# Maturing a Nanobody Against Mycolicibacterium Calpastatin

The target is calpastatin from Mycolicibacterium.

Target sequence: MDDDPYDLERFVIEQDRDGNFERAVNELRAGRKRSDWIWFVFPQLHRDDLKPYSARFAIRSREEAIAYLEHDVLGPRLRRCTRLVARSGAVSARVLMGSSVDESKLKSSMTLFAEVSGEDDDFVAVLREYFPGGRDQETLKKLKPTSPRLQESSQTKHRRRRWPRRRRTED

Starting template, a nanobody, with both chains numbered sequentially: QVQLQESGGGLVQAGGSLRLSCAASGSTSSIDDMGWYRQAPGKQRELVAVIYGRGTNYADSVKGRFTISRDNAKNTVYLQMDSLRPEDTAVYYCNALSLRRGPQDYWGQGTQVTVSS

Co-folded model of the target and the binder:
Amino acid sequence: MDDDPYDLERFVIEQDRDGNFERAVNELRAGRKRSDWIWFVFPQLHRDDLKPYSARFAIRSREEAIAYLEHDVLGPRLRRCTRLVARSGAVSARVLMGSSVDESKLKSSMTLFAEVSGEDDDFVAVLREYFPGGRDQETLKKLKPTSPRLQESSQTKHRRRRWPRRRRTED
Amino acid sequence: QVQLQESGGGLVQAGGSLRLSCAASGSTSSIDDMGWYRQAPGKQRELVAVIYGRGTNYADSVKGRFTISRDNAKNTVYLQMDSLRPEDTAVYYCNALSLRRGPQDYWGQGTQVTVSS
Repeated sequence: MDDDPYDLERFVIEQDRDGNFERAVNELRAGRKRSDWIWFVFPQLHRDDLKPYSARFAIRSREEAIAYLEHDVLGPRLRRCTRLVARSGAVSARVLMGSSVDESKLKSSMTLFAEVSGEDDDFVAVLREYFPGGRDQETLKKLKPTSPRLQESSQTKHRRRRWPRRRRTED
Repeated sequence: QVQLQESGGGLVQAGGSLRLSCAASGSTSSIDDMGWYRQAPGKQRELVAVIYGRGTNYADSVKGRFTISRDNAKNTVYLQMDSLRPEDTAVYYCNALSLRRGPQDYWGQGTQVTVSS
């Protein structure tokens, strides 16, 4: 129970439902998204204007995104799909994703995970290849600390680059 | 098919509290998520709070003031709204999401919450 405080299981269940994850992999490998899986394969940071299905798969905090990357199933799956995007050879993210809406969702997702991973090469590669004009500013804005209580400490700043790279069987 | 019945709305002074309830009936075993959305005059409907299994999601504007809870035996979701502000004035809609045969939304008719200054 408390070993999943963010209910990340919701992603595993949906990715496993009806072969959704395998379908996502196959479509990315083929160079074109053709079915509806982006919400739970490339999750984005929460926004108040999300419809119920999108809200279910929104990442609600920096800490949840970190836990997602550290998850034994979800982390490797996200990185696999991210590498397929980076190596797809598509002329643009819009062509690969099939719409400007899903292109924007991909940008938001890669922005989120690049930020919380400390600029991990996997996510940066997608941003560099397909989004050279910049990152998703709304995601960056929501990830900034805004509390006055904590922002002027001159003691020690803790970088979030401390989770280890794992030697997983990753494709 | 799912029917949702909201209750508990009304007029309250700023700083006050209200508790909304939403009871689900019909094919309730198919419901995965329940929650609350709101629509202020001239604005788009926006998320307030949702329960996903054991997880929750709150709009930034209501964190720390609103609490969502669910009674699974009654298929009822509650929204405790404390420290109400005039900007919380809106129609509040209950939502149920079913994933059994693809995503399906069900909405209540809405209940008015008016917060006077």

The structures and the effects described here were all computed by a predictive model; none has been confirmed by experiment.

## 1. Gly55Val

The first mutation changed Gly55, in the binder's CDR2 loop, to valine. In the template this glycine made only marginal contact with the target's Asp7.

Taken on its own, Gly55Val appeared to disfavor binding strongly, according to the prediction. The template was kept. The model could not settle on a pose for the mutant, so there were no new contacts to read. A likely reason is size: glycine has no side chain, and the loop may have no room for a branched one here.

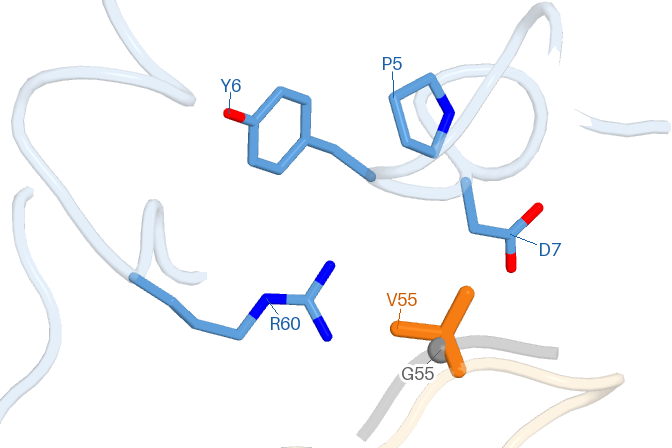
Gly55Val modelled on the earlier pose, with the old side chain in gray, the new one in orange and the target's Pro5, Tyr6, Asp7 and Arg60 in blue. Here and below, any dashes link polar atoms that lie close in one sampled model; some don't hold up in repeat predictions, and the text doesn't count them.

## 2. Leu99Val

Leu99 sits in CDR3, where its side chain rested against the target's Tyr53 and Arg56. The mutation replaced it with valine, also nonpolar but smaller.

Status of Leu99Val: predicted affinity improved over the template, and the mutant became the new template. Val99 still touched the target's Tyr53 but no longer Arg56, and a backbone hydrogen bond from the binder's Thr56 to the target's Arg60 was lost. The contact list alone therefore does not explain the gain. Perhaps the smaller side chain simply fitted better beside Tyr53.

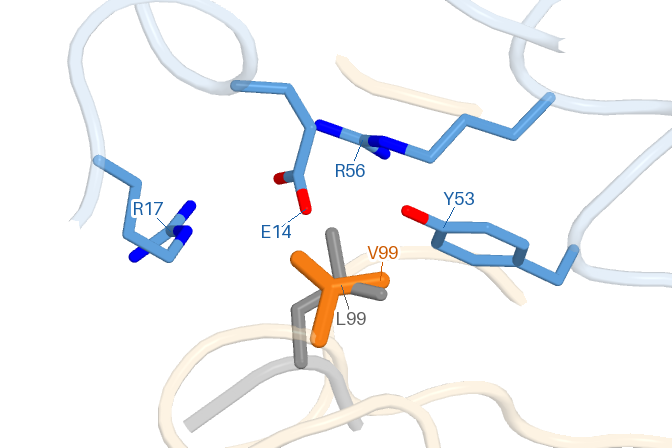
Leu99Val in close-up, with the target's Glu14, Arg17, Tyr53 and Arg56.

## 3. Tyr52Arg

Tyr52 belongs to CDR2. In the template, which now carried Val99, it lay against the target's Arg10 and Arg60 and formed a hydrogen bond with Arg60. The mutation put arginine in its place.

According to the prediction, Tyr52Arg made the binder much worse at holding the target, and the template stood. No reliable pose emerged for the mutant. The likely cause is the loss of the aromatic ring, here exchanged for a positive charge facing two arginines.

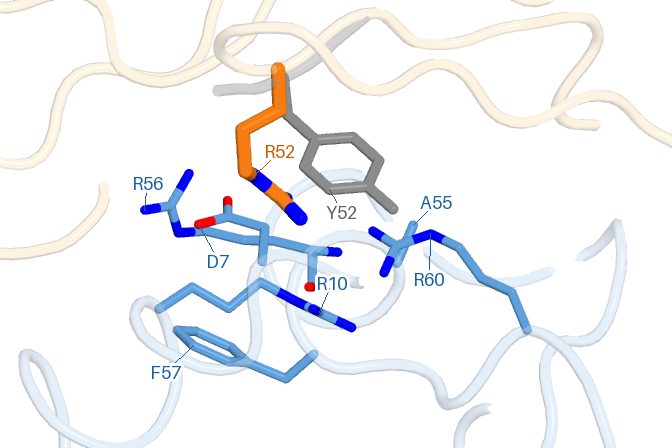
Tyr52Arg modelled on the earlier pose, with the target's Asp7, Arg10, Ala55, Arg56, Phe57 and Arg60.

## 4. Gly55Val, in the new template

Gly55Val was tried again, this time alongside Val99. In this template the CDR2 glycine had no steady contact with the target.

When Gly55Val was introduced into the template, predicted binding was strongly weakened, and the mutation was not carried forward. Once more the model found no pose it could trust. The result matched the one seen with Leu99, so the problem probably lies in adding a side chain at position 55 rather than in the identity of residue 99.

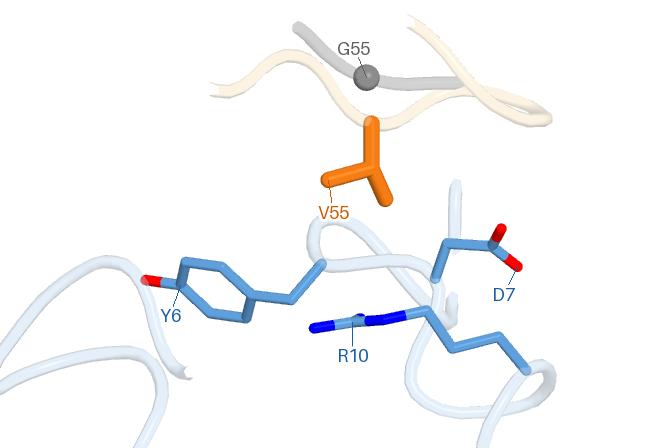
Gly55Val in the template carrying Val99, with the target's Tyr6, Asp7 and Arg10.

## 5. Tyr52Glu

The next mutation gave position 52 in CDR2 a negative charge. The tyrosine being replaced touched the target's Arg10 and Arg60 and shared a hydrogen bond with Arg60.

Taken on its own, Tyr52Glu was predicted to disfavor binding strongly, so the template was unchanged. The mutant had no dependable pose. Opposite charges attract, and glutamate might have seemed a natural partner for two arginines. That the prediction fell so far suggests that charge could not make up for the missing aromatic ring.

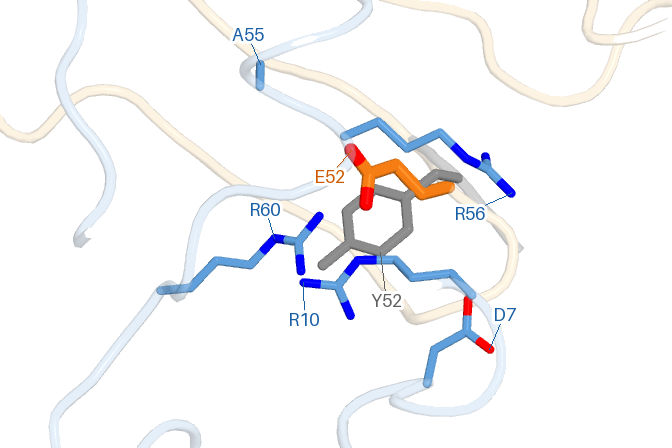
Tyr52Glu modelled on the earlier pose, with the target's Asp7, Arg10, Ala55, Arg56 and Arg60.

## 6. Pro103Ile

Pro103, in CDR3, rested against the target's Tyr53. The mutation replaced this compact, rigid residue with isoleucine, which is also nonpolar but more flexible.

Status of Pro103Ile: predicted affinity diminished greatly versus the template, which was retained. With no trustworthy pose for the mutant, the contacts cannot explain the drop. Both residues are nonpolar, so loss of greasy character is not an obvious cause.

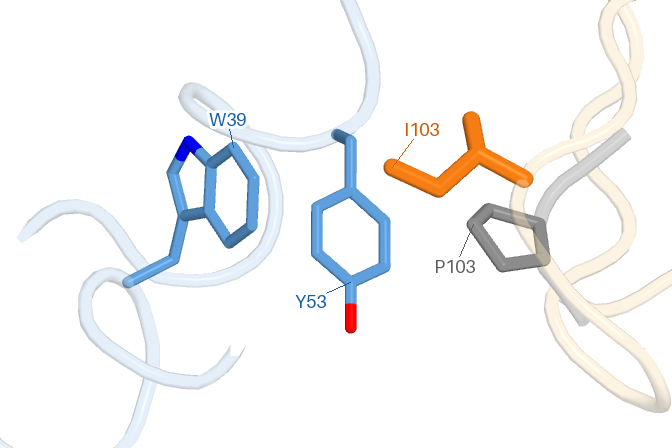
Pro103Ile in close-up, with the target's Trp39 and Tyr53.

## 7. Asn95Asp

Asn95 lies at the start of CDR3 and sat against the target's Pro52. Its mutation to aspartate kept the size nearly constant while adding a negative charge.

According to the prediction, Asn95Asp made the binder much worse at holding the target. The template went forward without it. The model gave no clear pose for the mutant. Because the two side chains are so alike in size, the added charge is the likelier culprit: a nonpolar proline offers it no partner.

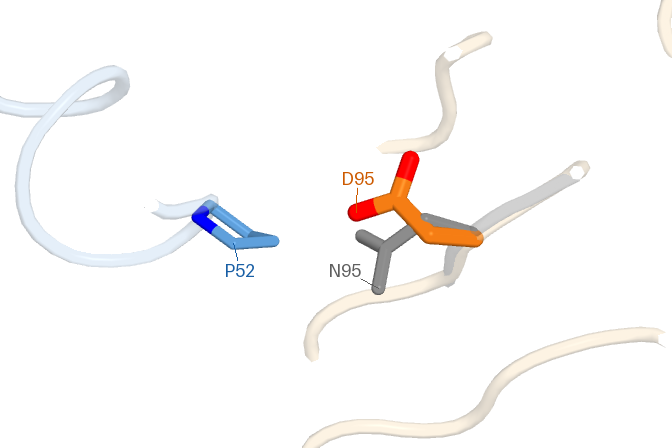
Asn95Asp modelled on the earlier pose, with the target's Pro52.

## 8. Tyr52Thr

Position 52 in CDR2 was changed again, now to threonine, which is smaller than tyrosine and uncharged but still carries a hydroxyl group. The template's tyrosine touched the target's Arg10 and Arg60, with a hydrogen bond to the latter.

When Tyr52Thr was introduced into the template, predicted binding was strongly weakened, and Tyr52 stayed. No convincing pose was found. Threonine keeps a hydroxyl but has no ring, which again points to the aromatic surface as the feature that mattered.

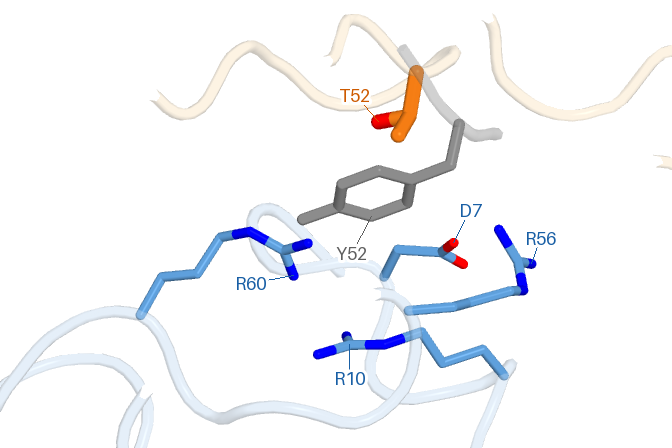
Tyr52Thr in close-up, with the target's Asp7, Arg10, Arg56 and Arg60.

## 9. Asp105Trp

Asp105, near the end of CDR3, made contact with the target's Pro52. The mutation exchanged this small, charged residue for tryptophan, the largest aromatic one.

Taken on its own, Asp105Trp appeared to disfavor binding strongly in the model, and the template was not altered. The mutant's pose could not be determined with any confidence. Aromatic rings often pair well with proline, so the likelier difficulty is bulk, with too little space for so large a side chain.

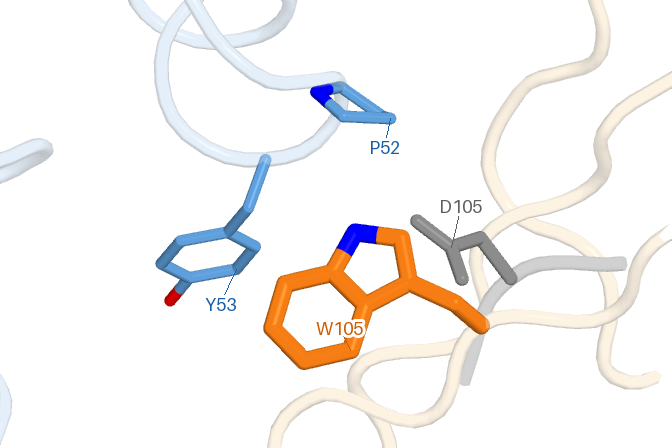
Asp105Trp in close-up, with the target's Pro52 and Tyr53.

## 10. Asn57Leu

Asn57, in CDR2, formed a hydrogen bond with the target's His46 and also lay against His46 and Arg60. The mutation replaced its polar side chain with leucine, which cannot make that hydrogen bond.

Status of Asn57Leu: predicted affinity improved over the template, and the mutant, carrying both Val99 and Leu57, took its place. Leu57 kept contact with the target's His46 and Arg60 although the hydrogen bond was gone. A plausible reading is that nonpolar packing was worth more here than the polar contact it replaced.

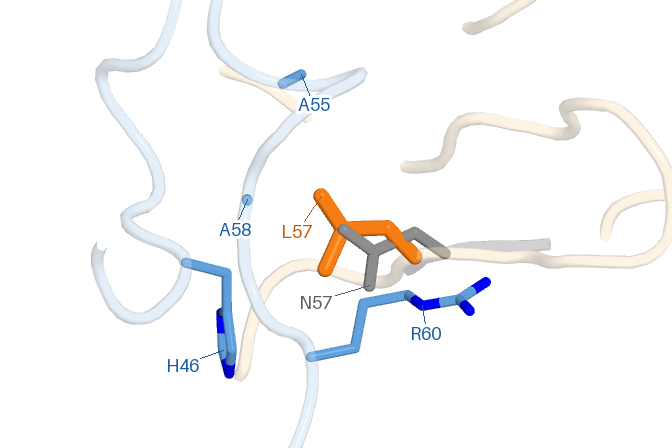
Asn57Leu in close-up, with the target's His46, Ala55, Ala58 and Arg60.

## 11. Pro103Tyr

Pro103 in CDR3, still resting on the target's Tyr53, was next mutated to tyrosine, which brings a large ring and a hydroxyl group.

According to the prediction, Pro103Tyr made the binder no better or worse at holding the target, so the template was kept. Tyr103 did reach further, touching the target's Glu14, Tyr53 and Phe57 and forming a hydrogen bond with Glu14. Elsewhere, though, the binder's Leu97 and Val99 lost their contacts with Tyr53, and its Asp105 lost Pro52. The gains and losses probably cancelled out.

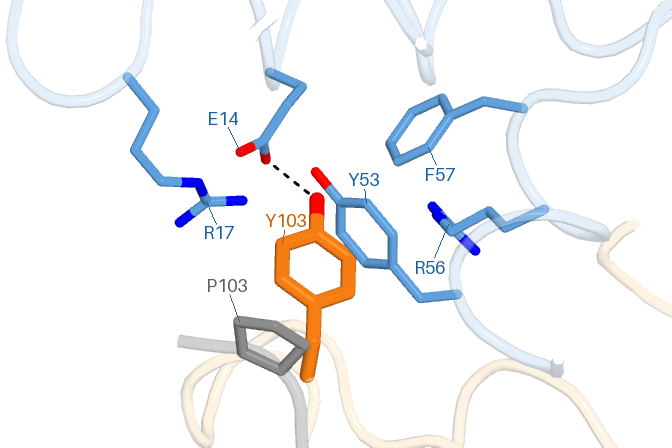
Pro103Tyr in close-up, with the target's Glu14, Arg17, Tyr53, Arg56 and Phe57.

## 12. Tyr52Phe

This mutation removed only the hydroxyl group from Tyr52 in CDR2 and left the ring. The tyrosine had touched the target's Arg10 and Arg60 and formed a hydrogen bond with Arg60.

When Tyr52Phe was introduced into the template, predicted binding was improved, and the mutant became the new template. Phe52 now lay against the target's Ala55, Arg56 and Arg60, no longer touching Arg10, while the binder's Ala59 gained contact with the target's Asp48. The ring appears to be what this site needs, and the hydroxyl dispensable.

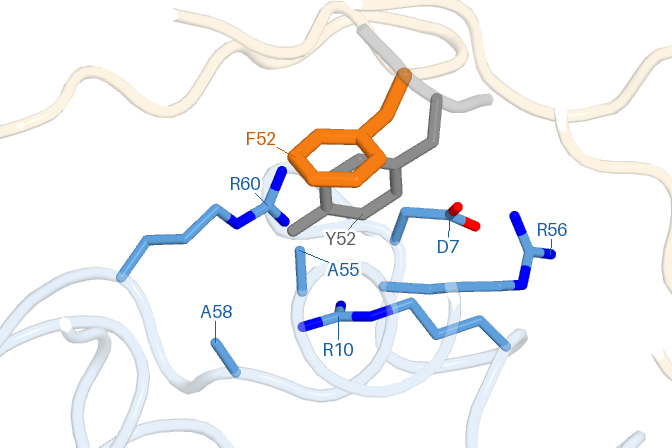
Tyr52Phe in close-up, with the target's Asp7, Arg10, Ala55, Arg56, Ala58 and Arg60.

## 13. Asp32Asn

Asp32, in CDR1, came only marginally close to the target's Arg56. The mutation to asparagine removed its negative charge and changed its size very little.

Taken on its own, Asp32Asn appeared to be binding-neutral in the prediction, and the template was retained. Asn32 made firmer contact with the target's Arg56, and the binder's Arg54 came to touch the target's Asp7. Losing a negative charge near a positive arginine may have offset those additions.

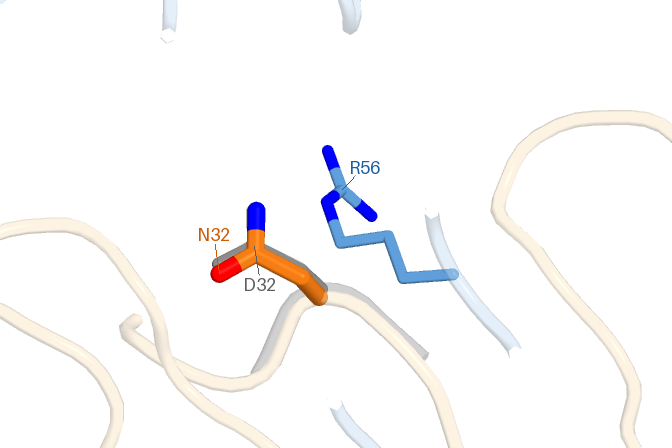
Asp32Asn in close-up, with the target's Arg56.

## 14. Asn95Trp

Asn95 in CDR3, in contact with the target's Pro52, was replaced by tryptophan, a far larger and aromatic residue.

Status of Asn95Trp: predicted affinity diminished greatly versus the template, which remained in place. Trp95 still touched Pro52. Around it, the binder's Tyr37 gained a hydrogen bond to the backbone of the target's Leu50, Leu47 gained contact with His46, and Arg54 gained a salt bridge with Asp4. Against this, Ala59 lost its contact with Asp48, and Asp60 lost its backbone hydrogen bond to that same residue. The bulky ring may have pushed the binder out of its preferred placement.

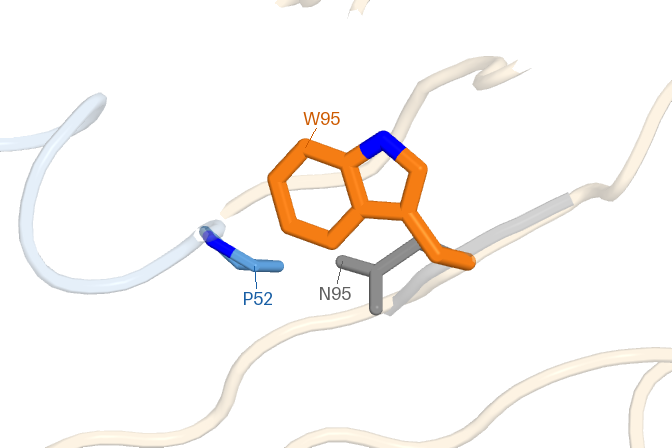
Asn95Trp in its own predicted pose, with the earlier binder laid over it and the target's Pro52 shown.

## 15. Asp33Tyr

Asp33, in CDR1, touched the target's Arg56 and formed a salt bridge with it. The mutation replaced this small acidic residue with a large aromatic one.

According to the prediction, Asp33Tyr made the binder much worse at holding the target, and Asp33 stayed in the template. The mutant had no pose firm enough to interpret. The size of tyrosine is a reasonable suspect, in a spot previously filled by a much smaller side chain.

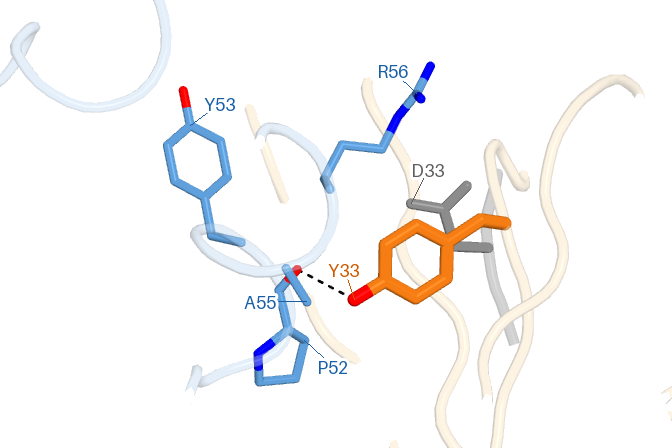
Asp33Tyr in close-up, with the target's Pro52, Tyr53, Ala55 and Arg56.

## 16. Asp33Asn

The same CDR1 residue, with its contact and salt bridge to the target's Arg56, was then changed to asparagine, which is similar in size but uncharged.

When Asp33Asn was introduced into the template, predicted binding was left essentially unchanged, so the template was not replaced. Asn33 stayed in contact with Arg56 and formed a hydrogen bond with it, and the neighboring Asp32 of the binder also came to touch Arg56. These contacts probably made up for the lost salt bridge.

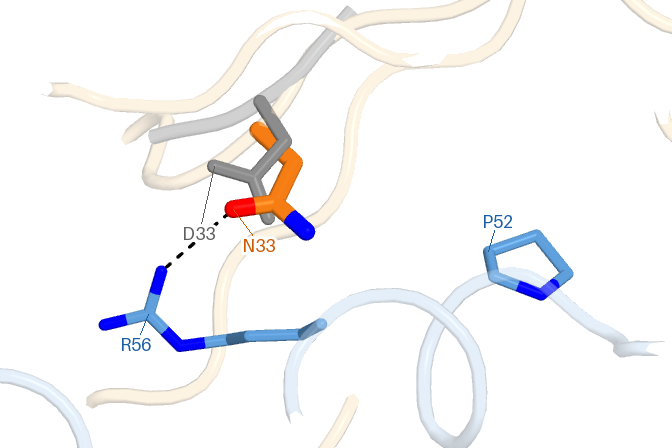
Asp33Asn in close-up, with the target's Pro52 and Arg56.

## The best design

The best design was the template carrying Leu99Val, Asn57Leu and Tyr52Phe, with a large predicted improvement over the starting nanobody. In its confidently modelled complex, Val99 touched both Tyr53 and Arg56 of the target, Leu57 lay against His46, and Phe52 kept its contacts with Ala55, Arg56 and Arg60.

Final sequence: QVQLQESGGGLVQAGGSLRLSCAASGSTSSIDDMGWYRQAPGKQRELVAVIFGRGTLYADSVKGRFTISRDNAKNTVYLQMDSLRPEDTAVYYCNALSVRRGPQDYWGQGTQVTVSS

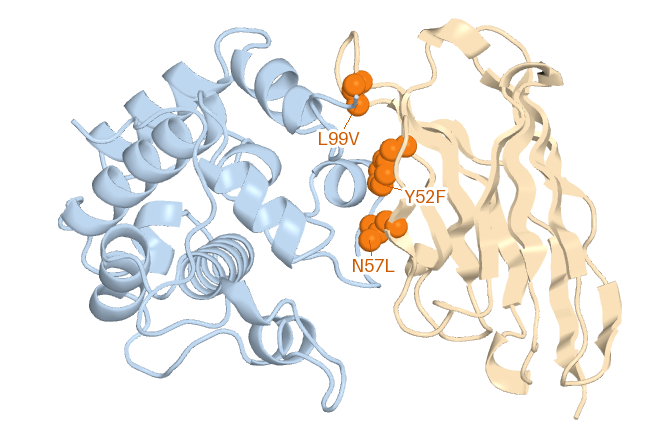
The whole final complex, with the target in pale blue, the binder in pale orange and the side chains that differ from the start as orange spheres.

## What this target wants from a binder

The predictions favor an aromatic, uncharged residue at binder position 52, beside the target's Ala55, Arg56 and Arg60. Phenylalanine did better than tyrosine, while arginine, glutamate and threonine all failed badly. At position 57, nonpolar leucine was favored over asparagine next to His46, and at position 99 valine was favored over leucine near Tyr53. Each of those last two rests on a single comparison.

Other positions reward restraint. Position 33 accepted aspartate or asparagine opposite the target's Arg56, so a small polar side chain seems to suffice, whereas tyrosine did not suit it. Position 95 favored asparagine against Pro52, with both added charge and added bulk predicted to be costly. Position 103 tolerated proline or tyrosine against Tyr53 but not isoleucine, for reasons the contacts leave open. Glycine is best left at position 55, and tryptophan is best avoided at 105.

The binder's Tyr37, Leu97 and Trp107 also rested on the target's Pro52 in the final model, and Asp60 formed a salt bridge with Lys142. None of these four was varied, so their importance is inferred from contacts alone.